The target is an HDIG domain-containing protein from Peptococcus. Its binding site is a mostly helical surface bordered by a charged loop, and the binder is a 65-residue minibinder.

Target sequence: MSYIARLMALESYRQALTALERREADRIYCKHDLDHFLDVARITLLLCQAHDIEADRDSVYLAALMHDLGRLDRDEADHNVAGSVLAAQWLDAIGFPKDRQEVVLTLIEEHGWPGKKAPANLSEAFSLADSYSRACYYCPAADSCFWPPDRKNTHPIY

Starting binder: SLEELIDILSELKKQLADAIFNVFISEDENPDYEPTDEEKQIHADLRKDIKIVSGLIKEAIKAAN

This is the structural model for those sequences.
């Protein structure tokens, strides 16, 4: 069974997805859900291909599937740190090789708007994919969204 | 030693992950669940210790190179 399939079958990961879905039920802004995570994975790989960046498919999908689950930590303002702490446990539980875990944890820890639109490396591609996944051009909450204008998408990027 | 610091960090991260997990599972069982002030302090101390030990590991790696 693939590492991605092992994560999706892991009960603690499924419980975390459900808990996040419940917390986000009334959210009027961009939701952090499985569809978003899958978009981030796919757009990351497309960006890497377009920019000749080396990317391991399993590492990108695992990072994307776990990157926002740190939002479950109510007491931590830096959701990236909490997310990497949770992800480390899930990576161990699925038997992901230790020498490859650091790539995944780094993507989660470093994700966030990079202030540029052309990625130079995997971490920047992952961070851009997170922003590019959002349909700001059709968002009913666009007028009150705190994203600066240069971060908002005016059209589908990928 | 560097090996000891890595083991300490791994244990701290496990404890923090368990603390985070216990909160959202408890909320699933009881929507009115609130961690005690002591539980919140333990969570904050774990985050602080992780930051400190991570820094010590970075310094140890830098010194070995």
């Amino acid at each position: 069974m693939s590492y991605i399939a092992r994560l999706m079958a892991l009960e603690s990961y499924r419980q975390a997805l459900t808990a996040l879905e419940r917390r986000e039920a009334d959210r009027i802004y961009c939701k952090h859900d499985l569809d978003h995570f899958l978009d981030v994975a796919r757009i990351t790989l497309l960006l890497c291909q377009a920019h000749d960046i080396e990317a391991d498919r399993d590492s990108v999908y695992l990072a994307a599937l776990m990157h926002d689950l740190g939002r479950l930590d109510r007491d931590e303002a830096d959701h990236n740190v909490a997310g990497s702490v949770l992800a480390a446990q899930w990576l161990d539980a699925i038997g992901f090789p230790k020498d490859r875990q650091e790539v995944v944890l780094t993507l989660i820890e470093e994700h966030g708007w990079p202030g540029k639109k052309a990625p130079a490396n995997l971490s920047e591609a992952f961070s851009l994919a997170d922003s590019y996944s959002r349909a700001c051009y059709y968002c009913p909450a666009a007028d009150s969204c705190f994203w600066p204008p240069d971060r908002k998408n005016t059209h589908p990027i990928y | 030693s560097l090996e000891e610091l890595i083991d300490i960090l791994s244990e701290l991260k496990k404890q923090l992950a368990d603390a985070i997990f216990n909160v959202f599972i408890s909320e699933d069982e009881n929507p009115d669940y609130e961690p005690t002030d002591e539980e919140k302090q333990i969570h904050a101390d774990l985050r602080k210790d992780i930051k400190i030990v991570s820094g010590l590991i970075k310094e140890a790696i830098k010194a070995a190179n």

The binder's first helix lies across target V85, L86 and Q89 and reaches target S12, Q15, A19 and R23. Its second helix faces the target loop spanning D73 to E76. All structures and binding outcomes here come from computation, not experiment.

## Variant 1: A17F

Binder A17, in the first helix, sits against target V85, L86 and Q89. With phenylalanine there, predicted binding is essentially unchanged. The ring reaches target W90 but leaves V85, and binder H43 loses its hydrogen bond to target D73. Gains and losses may cancel, and the starting design remains the running best.

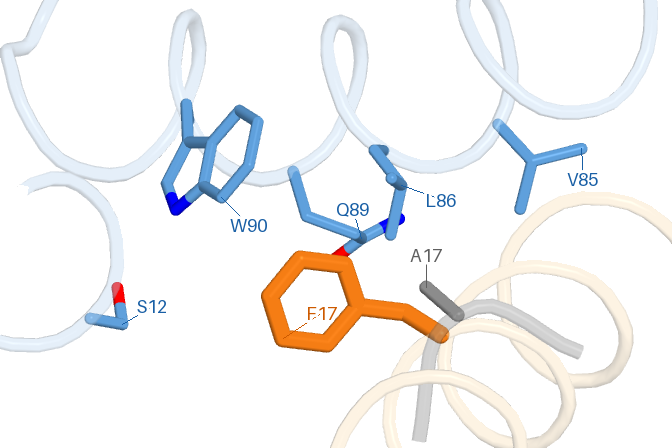
A17F beside target V85, L86, Q89 and W90, with the old side chain gray, the new one orange and target residues blue. Throughout, dashed lines are the polar contacts of just the one model drawn; the discussion ignores those that don't recur across predictions.

## Variant 2: I20F + E34A

Binder I20, in the first helix, rests on target D73 and L86, while E34, in the binder's loop, forms a salt bridge with target R74. The modelled interaction gets much weaker. No reliable bound arrangement emerges, so contacts cannot show which substitution is responsible.

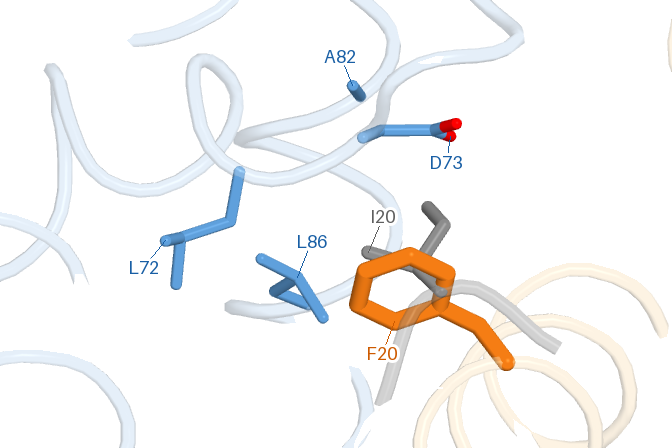
I20F near target L72, D73, A82 and L86.

## Variant 3: D18N + F24T

In the first helix, binder D18 has no stable partner, whereas F24 covers target Q15, A16, A19 and L72. This pair is predicted to weaken binding. T24 retains only target L72, and N18 grazes target Q89. Lost coverage of the target helix is a plausible cause, though neither substitution is isolated.

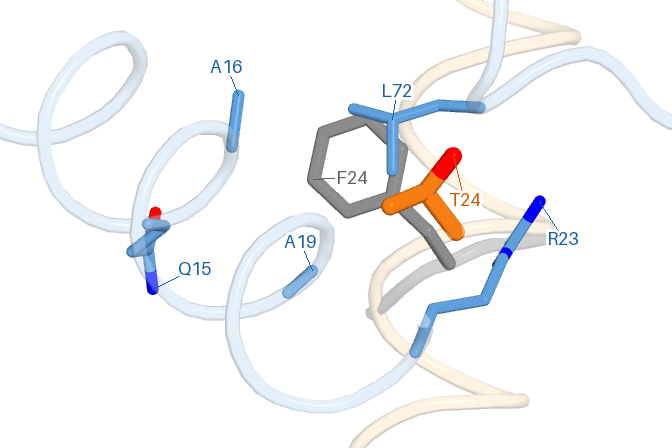
F24T with target Q15, A16, A19 and L72.

## Variant 4: I20M + F21Y

Binder I20 contacts target D73 and L86, and its neighbour F21 meets target S12. Predicted binding is sharply reduced, and the binder cannot be placed with confidence. Either the flexible methionine or the added hydroxyl could be at fault.

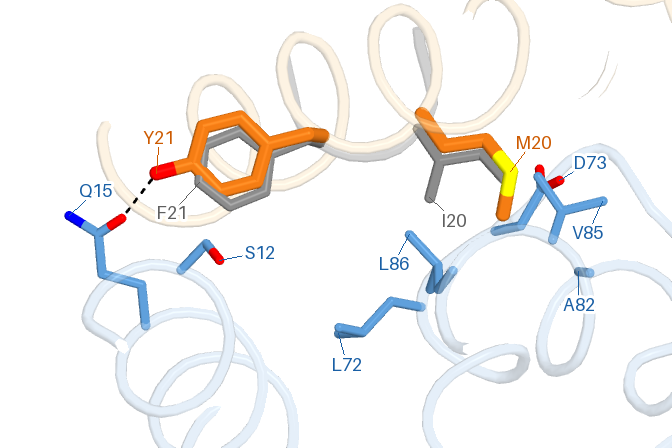
I20M + F21Y among target S12, Q15, D73 and L86.

## Variant 5: K14E + E34V

Binder K14, in the first helix, leans on target Q89, and binder E34 pairs with target R74. Replacing both makes the modelled interaction weaker. E14 only brushes Q89, and V34 has no lasting contact. The cost may come from reduced packing, the missing salt bridge or both.

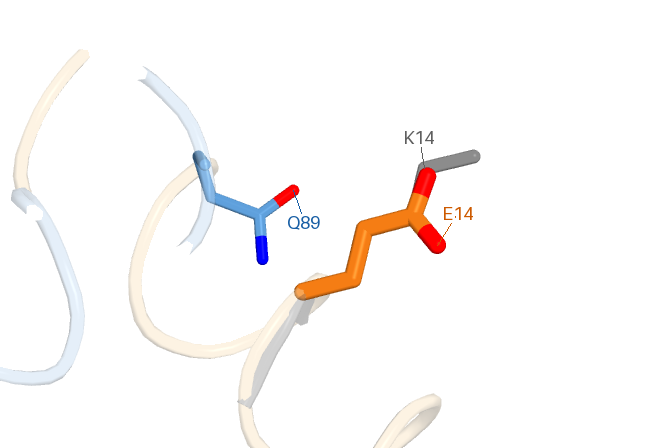
K14E next to target Q89.

## Variant 6: K13W + Y33D

Binder K13 lies against target V85, while Y33, in the binder's loop, makes no consistent target contact. The substitutions are predicted to weaken binding greatly. With no dependable complex to inspect, crowding by tryptophan and disturbance of the binder's loop are only possibilities.

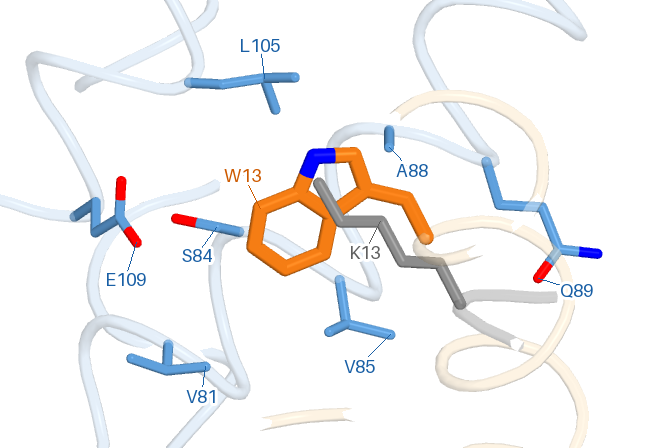
K13W near target V85, A88, L105 and E109.

## Variant 7: K14R + F21L

Binder K14 touches target Q89, and binder F21 touches target S12. Predicted binding is reduced. R14 hardly reaches Q89, and L21 contacts target L86 instead of S12. A new hydrogen bond from binder D18 to Q89 apparently cannot offset the altered packing.

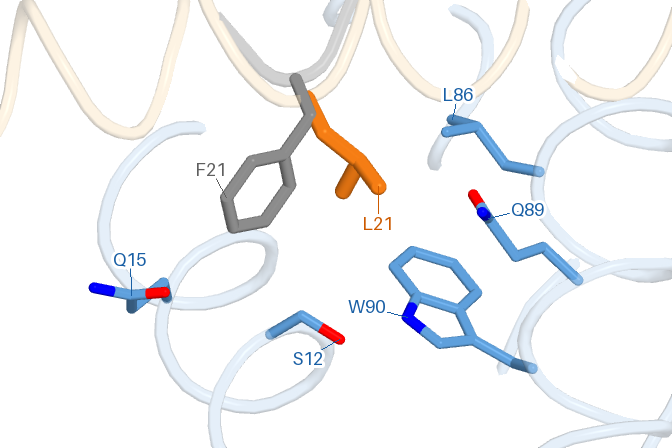
F21L with target S12, Q15, L86 and W90.

## Variant 8: L16E + I20V

Binder L16 rests on target V85, one helical turn from binder I20 on target D73 and L86. The modelled interaction becomes far weaker, with no trustworthy placement. Putting a charge against valine while shortening a nearby hydrophobic side chain probably undermines this nonpolar patch.

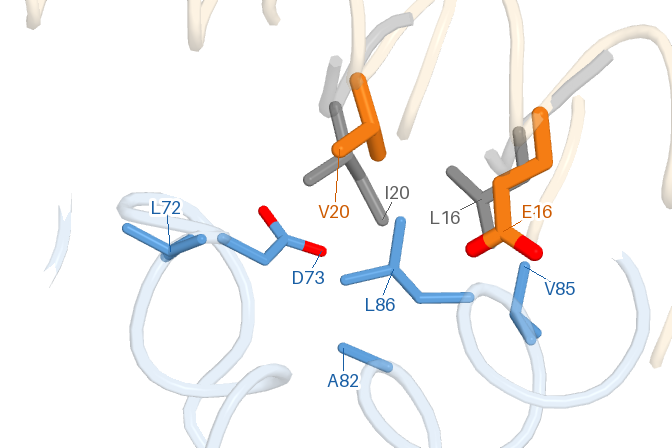
L16E + I20V laid onto the earlier design's pose, beside target D73, V85 and L86.

## Variant 9: E27Q

Binder E27, late in the first helix, forms salt bridges with target R23 and R74. Its neutral counterpart is predicted to strengthen binding. Q27 hydrogen-bonds to R23, and nearby packing adjusts, with binder F21 reaching target Q15 and binder F24 reaching target L86. The helix may sit better, although other contacts are lost and the benefit of giving up salt bridges is not fully explained. This variant becomes the running best.

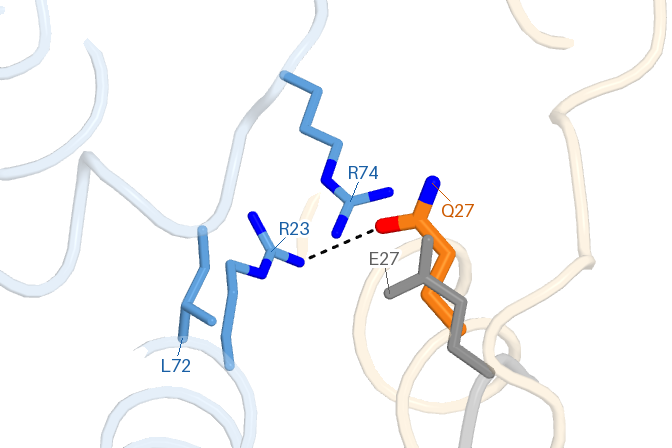
E27Q beside target R23, L72 and R74.

## Variant 10: F24L

Binder F24 now lies against target A16, A19, L72 and L86. Leucine greatly reduces predicted binding. It keeps only A19 and L72, while binder I25 and D28 lose their packing on target Q15 and A19, respectively. Hydrophobicity alone seems insufficient here, and side-chain reach may matter.

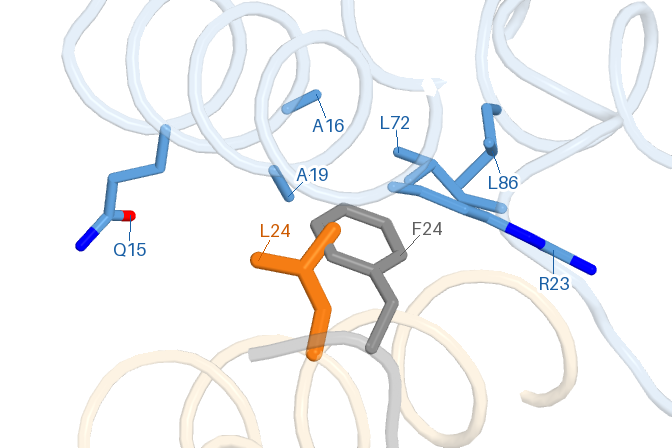
F24L among target A16, A19, L72 and L86.

## Variant 11: K14M + D18H

Binder K14 contacts target Q89, and binder D18 has no regular partner. The modelled interaction gets weaker. M14 still rests on Q89 and H18 skims it, so the contacts offer little explanation.

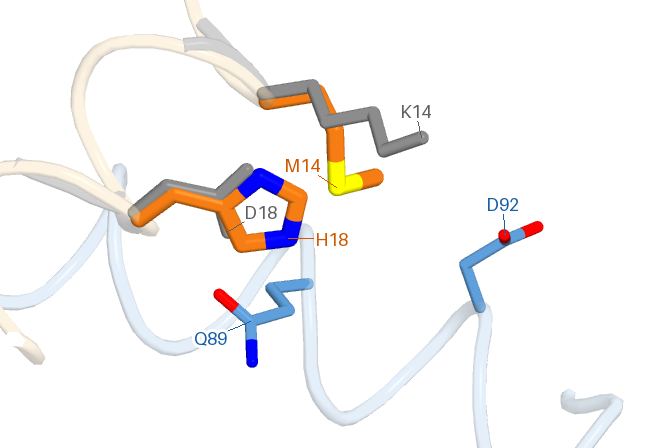
K14M + D18H near target Q89 and D92.

## Variant 12: L16I + I25P

Both positions lie in the binder's first helix, L16 against target V85 and I25 against target Q15. Predicted binding falls steeply, and no convincing bound structure results. Proline lacks the backbone hydrogen-bond donor a helix needs, making it a likely culprit, but L16I may contribute.

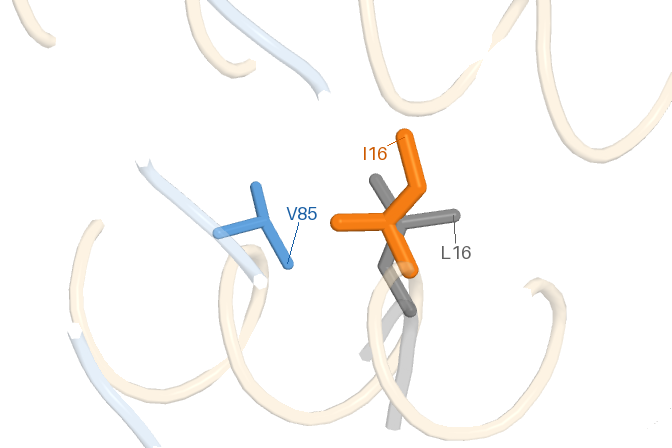
L16I beside target V85.

## Variant 13: A17S + H43S

Binder A17 touches target V85, L86 and Q89. In the second helix, binder H43 hydrogen-bonds to target D73 and lies against D73 and D75. The serines leave predicted binding about the same. S17 keeps V85 and Q89, while S43 disengages, suggesting that histidine adds little there. Neither substitution is kept.

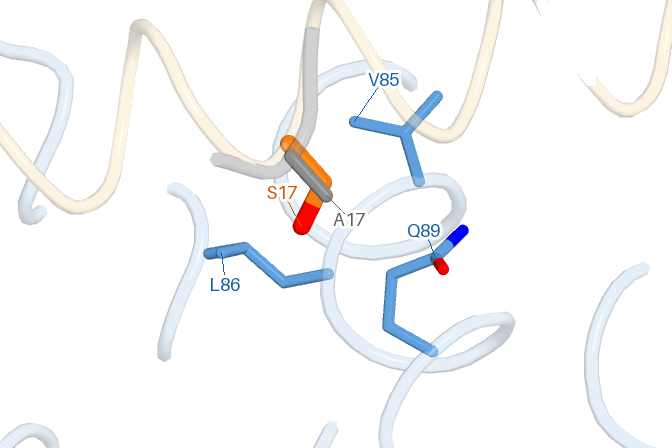
A17S with target V85, L86 and Q89.

## Variant 14: L16K + F21Y

Binder L16 meets target V85, and binder F21 meets target S12 and Q15. The pair is predicted to weaken binding severely, leaving the binder's position uncertain. Charge at 16 and tyrosine at 21 have each appeared in an earlier large loss, but neither is tested alone.

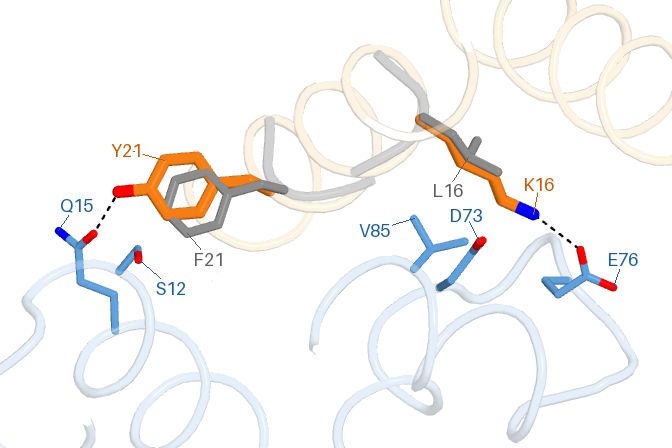
L16K + F21Y near target S12, Q15 and V85.

## Variant 15: R47Y

Binder R47, in the second helix, forms a salt bridge with target E76 and touches target V81. The modelled interaction holds roughly steady. Y47 hydrogen-bonds to target D73 and lies against target E76, V81 and A82, perhaps just compensating for the lost charge pair. The running best still carries only E27Q.

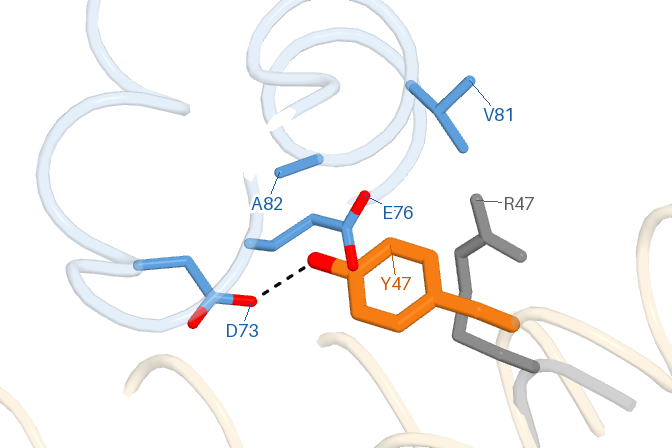
R47Y among target D73, E76, V81 and A82.

## Variant 16: Q27Y + K40N

Binder Q27 hydrogen-bonds to target R23, while K40, in the binder's second helix, grazes target D75. Predicted binding is much reduced. Neither new residue holds a contact, and the binder shifts on the target. New salt bridges, from binder K13 to target E109 and binder R47 to target D73, apparently fail to make up for the lost hydrogen bond and first-helix packing.

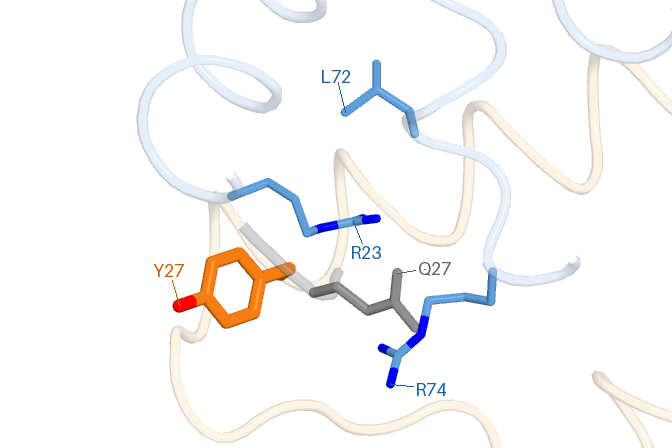
Q27Y near target R23, L72 and R74.

## Variant 17: H43R + R47Y

Binder H43 contacts target D73 and D75, and binder R47 contacts target E76 and V81. Together the substitutions improve predicted binding. R43 forms salt bridges with both aspartates, and Y47 again hydrogen-bonds to D73 while covering target E76, V81 and A82. Because R47Y alone makes little difference, the gain points to H43R in this background, probably by matching positive charge to the acidic loop. Whether it needs the tyrosine is untested. Both substitutions join the running best.

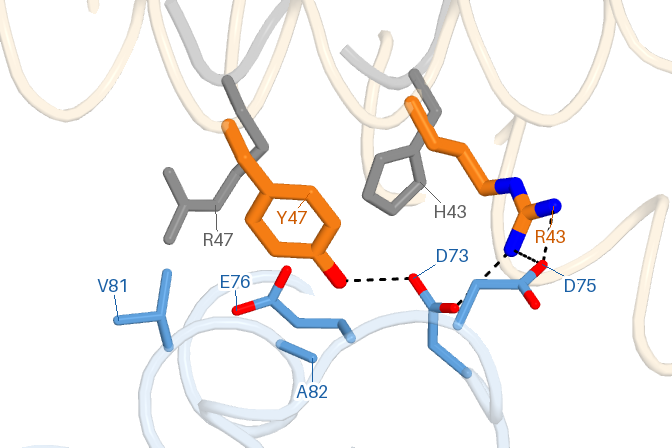
H43R + R47Y beside target D73, D75, E76, V81 and A82.

## Variant 18: A17M + F21T

Binder A17 now touches target V85 and Q89, with binder F21 on target S12 and Q15. The modelled interaction gets far weaker. M17 adds target L86, but T21 makes only glancing contact with L86 and Q89. Since position 17 tolerates other side chains in earlier variants, losing the ring at 21 is the likelier cause.

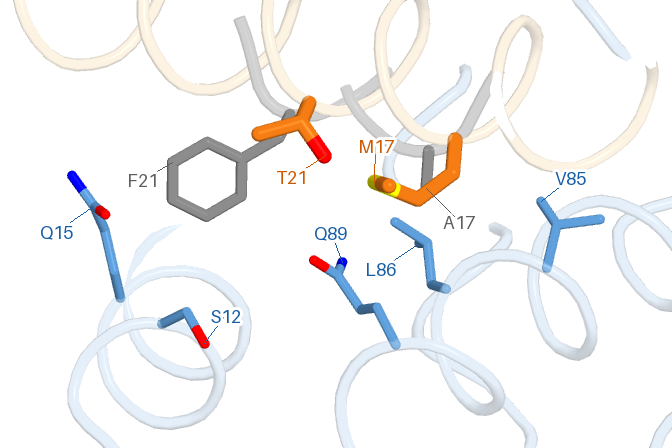
A17M + F21T with target S12, Q15, V85, L86 and Q89.

## Variant 19: F24K + I25F

Binder F24 covers target A16, A19 and L72, and binder I25 rests on target Q15. This pair is predicted to strengthen binding and is carried forward. K24 lies along Q15 and A19, F25 keeps Q15, and binder F21 gains target L86 and W90, although binder D28 loses its salt bridge to target R22. Lysine's long chain may supply reach that threonine and leucine lack, and F21 may be better seated. Neither substitution can be credited alone.

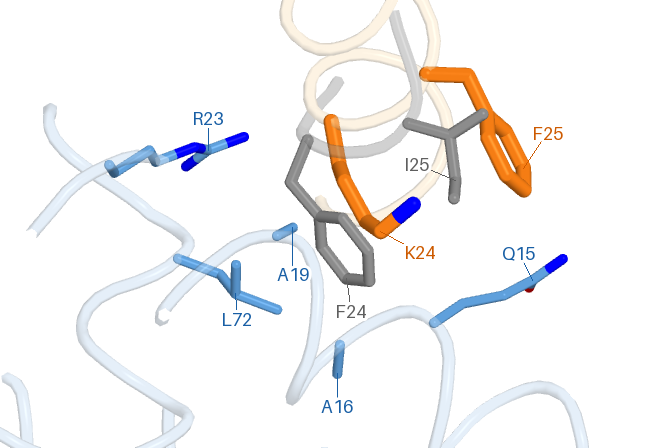
F24K + I25F near target Q15, A16, A19 and L72.

## The overall best

The best design carries F24K + I25F + E27Q + H43R + R47Y. Its predicted binding is far stronger than the starting binder's, and its interface is modelled with confidence.

Final sequence: SLEELIDILSELKKQLADAIFNVKFSQDENPDYEPTDEEKQIRADLYKDIKIVSGLIKEAIKAAN

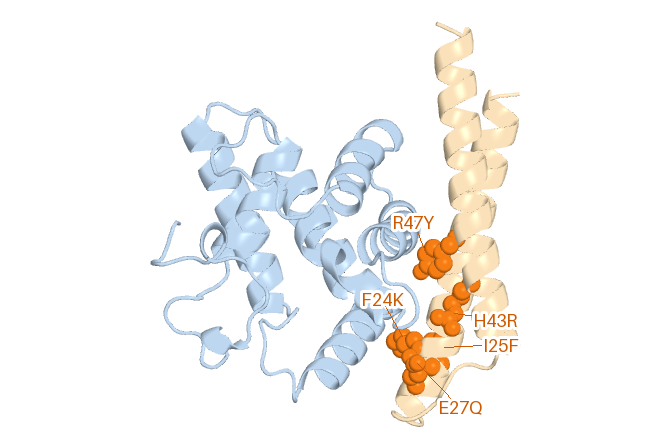
The whole final complex, with the target pale blue, the binder pale orange and side chains that differ from the start as orange spheres.

## What the target wants

The predictions favor a hydrophobic face on the binder's first helix: L16 on target V85, I20 on target D73 and L86, and F21 among target S12, L86 and W90. Every variant altering these positions reduces predicted binding, though each carries two substitutions. Binder position 17 is more permissive, accepting alanine, serine or phenylalanine.

Further along, the predictions prefer a long side chain at binder 24, best as lysine paired with F25, beside target Q15 and A19. At binder 27, glutamine hydrogen-bonding to target R23 is favored over glutamate. On the second helix, the preferred pairing is binder R43 against target D73 and D75, with binder Y47 bonding to D73 and covering target E76, V81 and A82.

The predictions argue most directly against leucine at binder 24. Paired substitutions also caution against charge at binder 16, replacing K14 or I20, smaller side chains or tyrosine at 21, threonine at 24, proline at 25 and tyrosine at 27.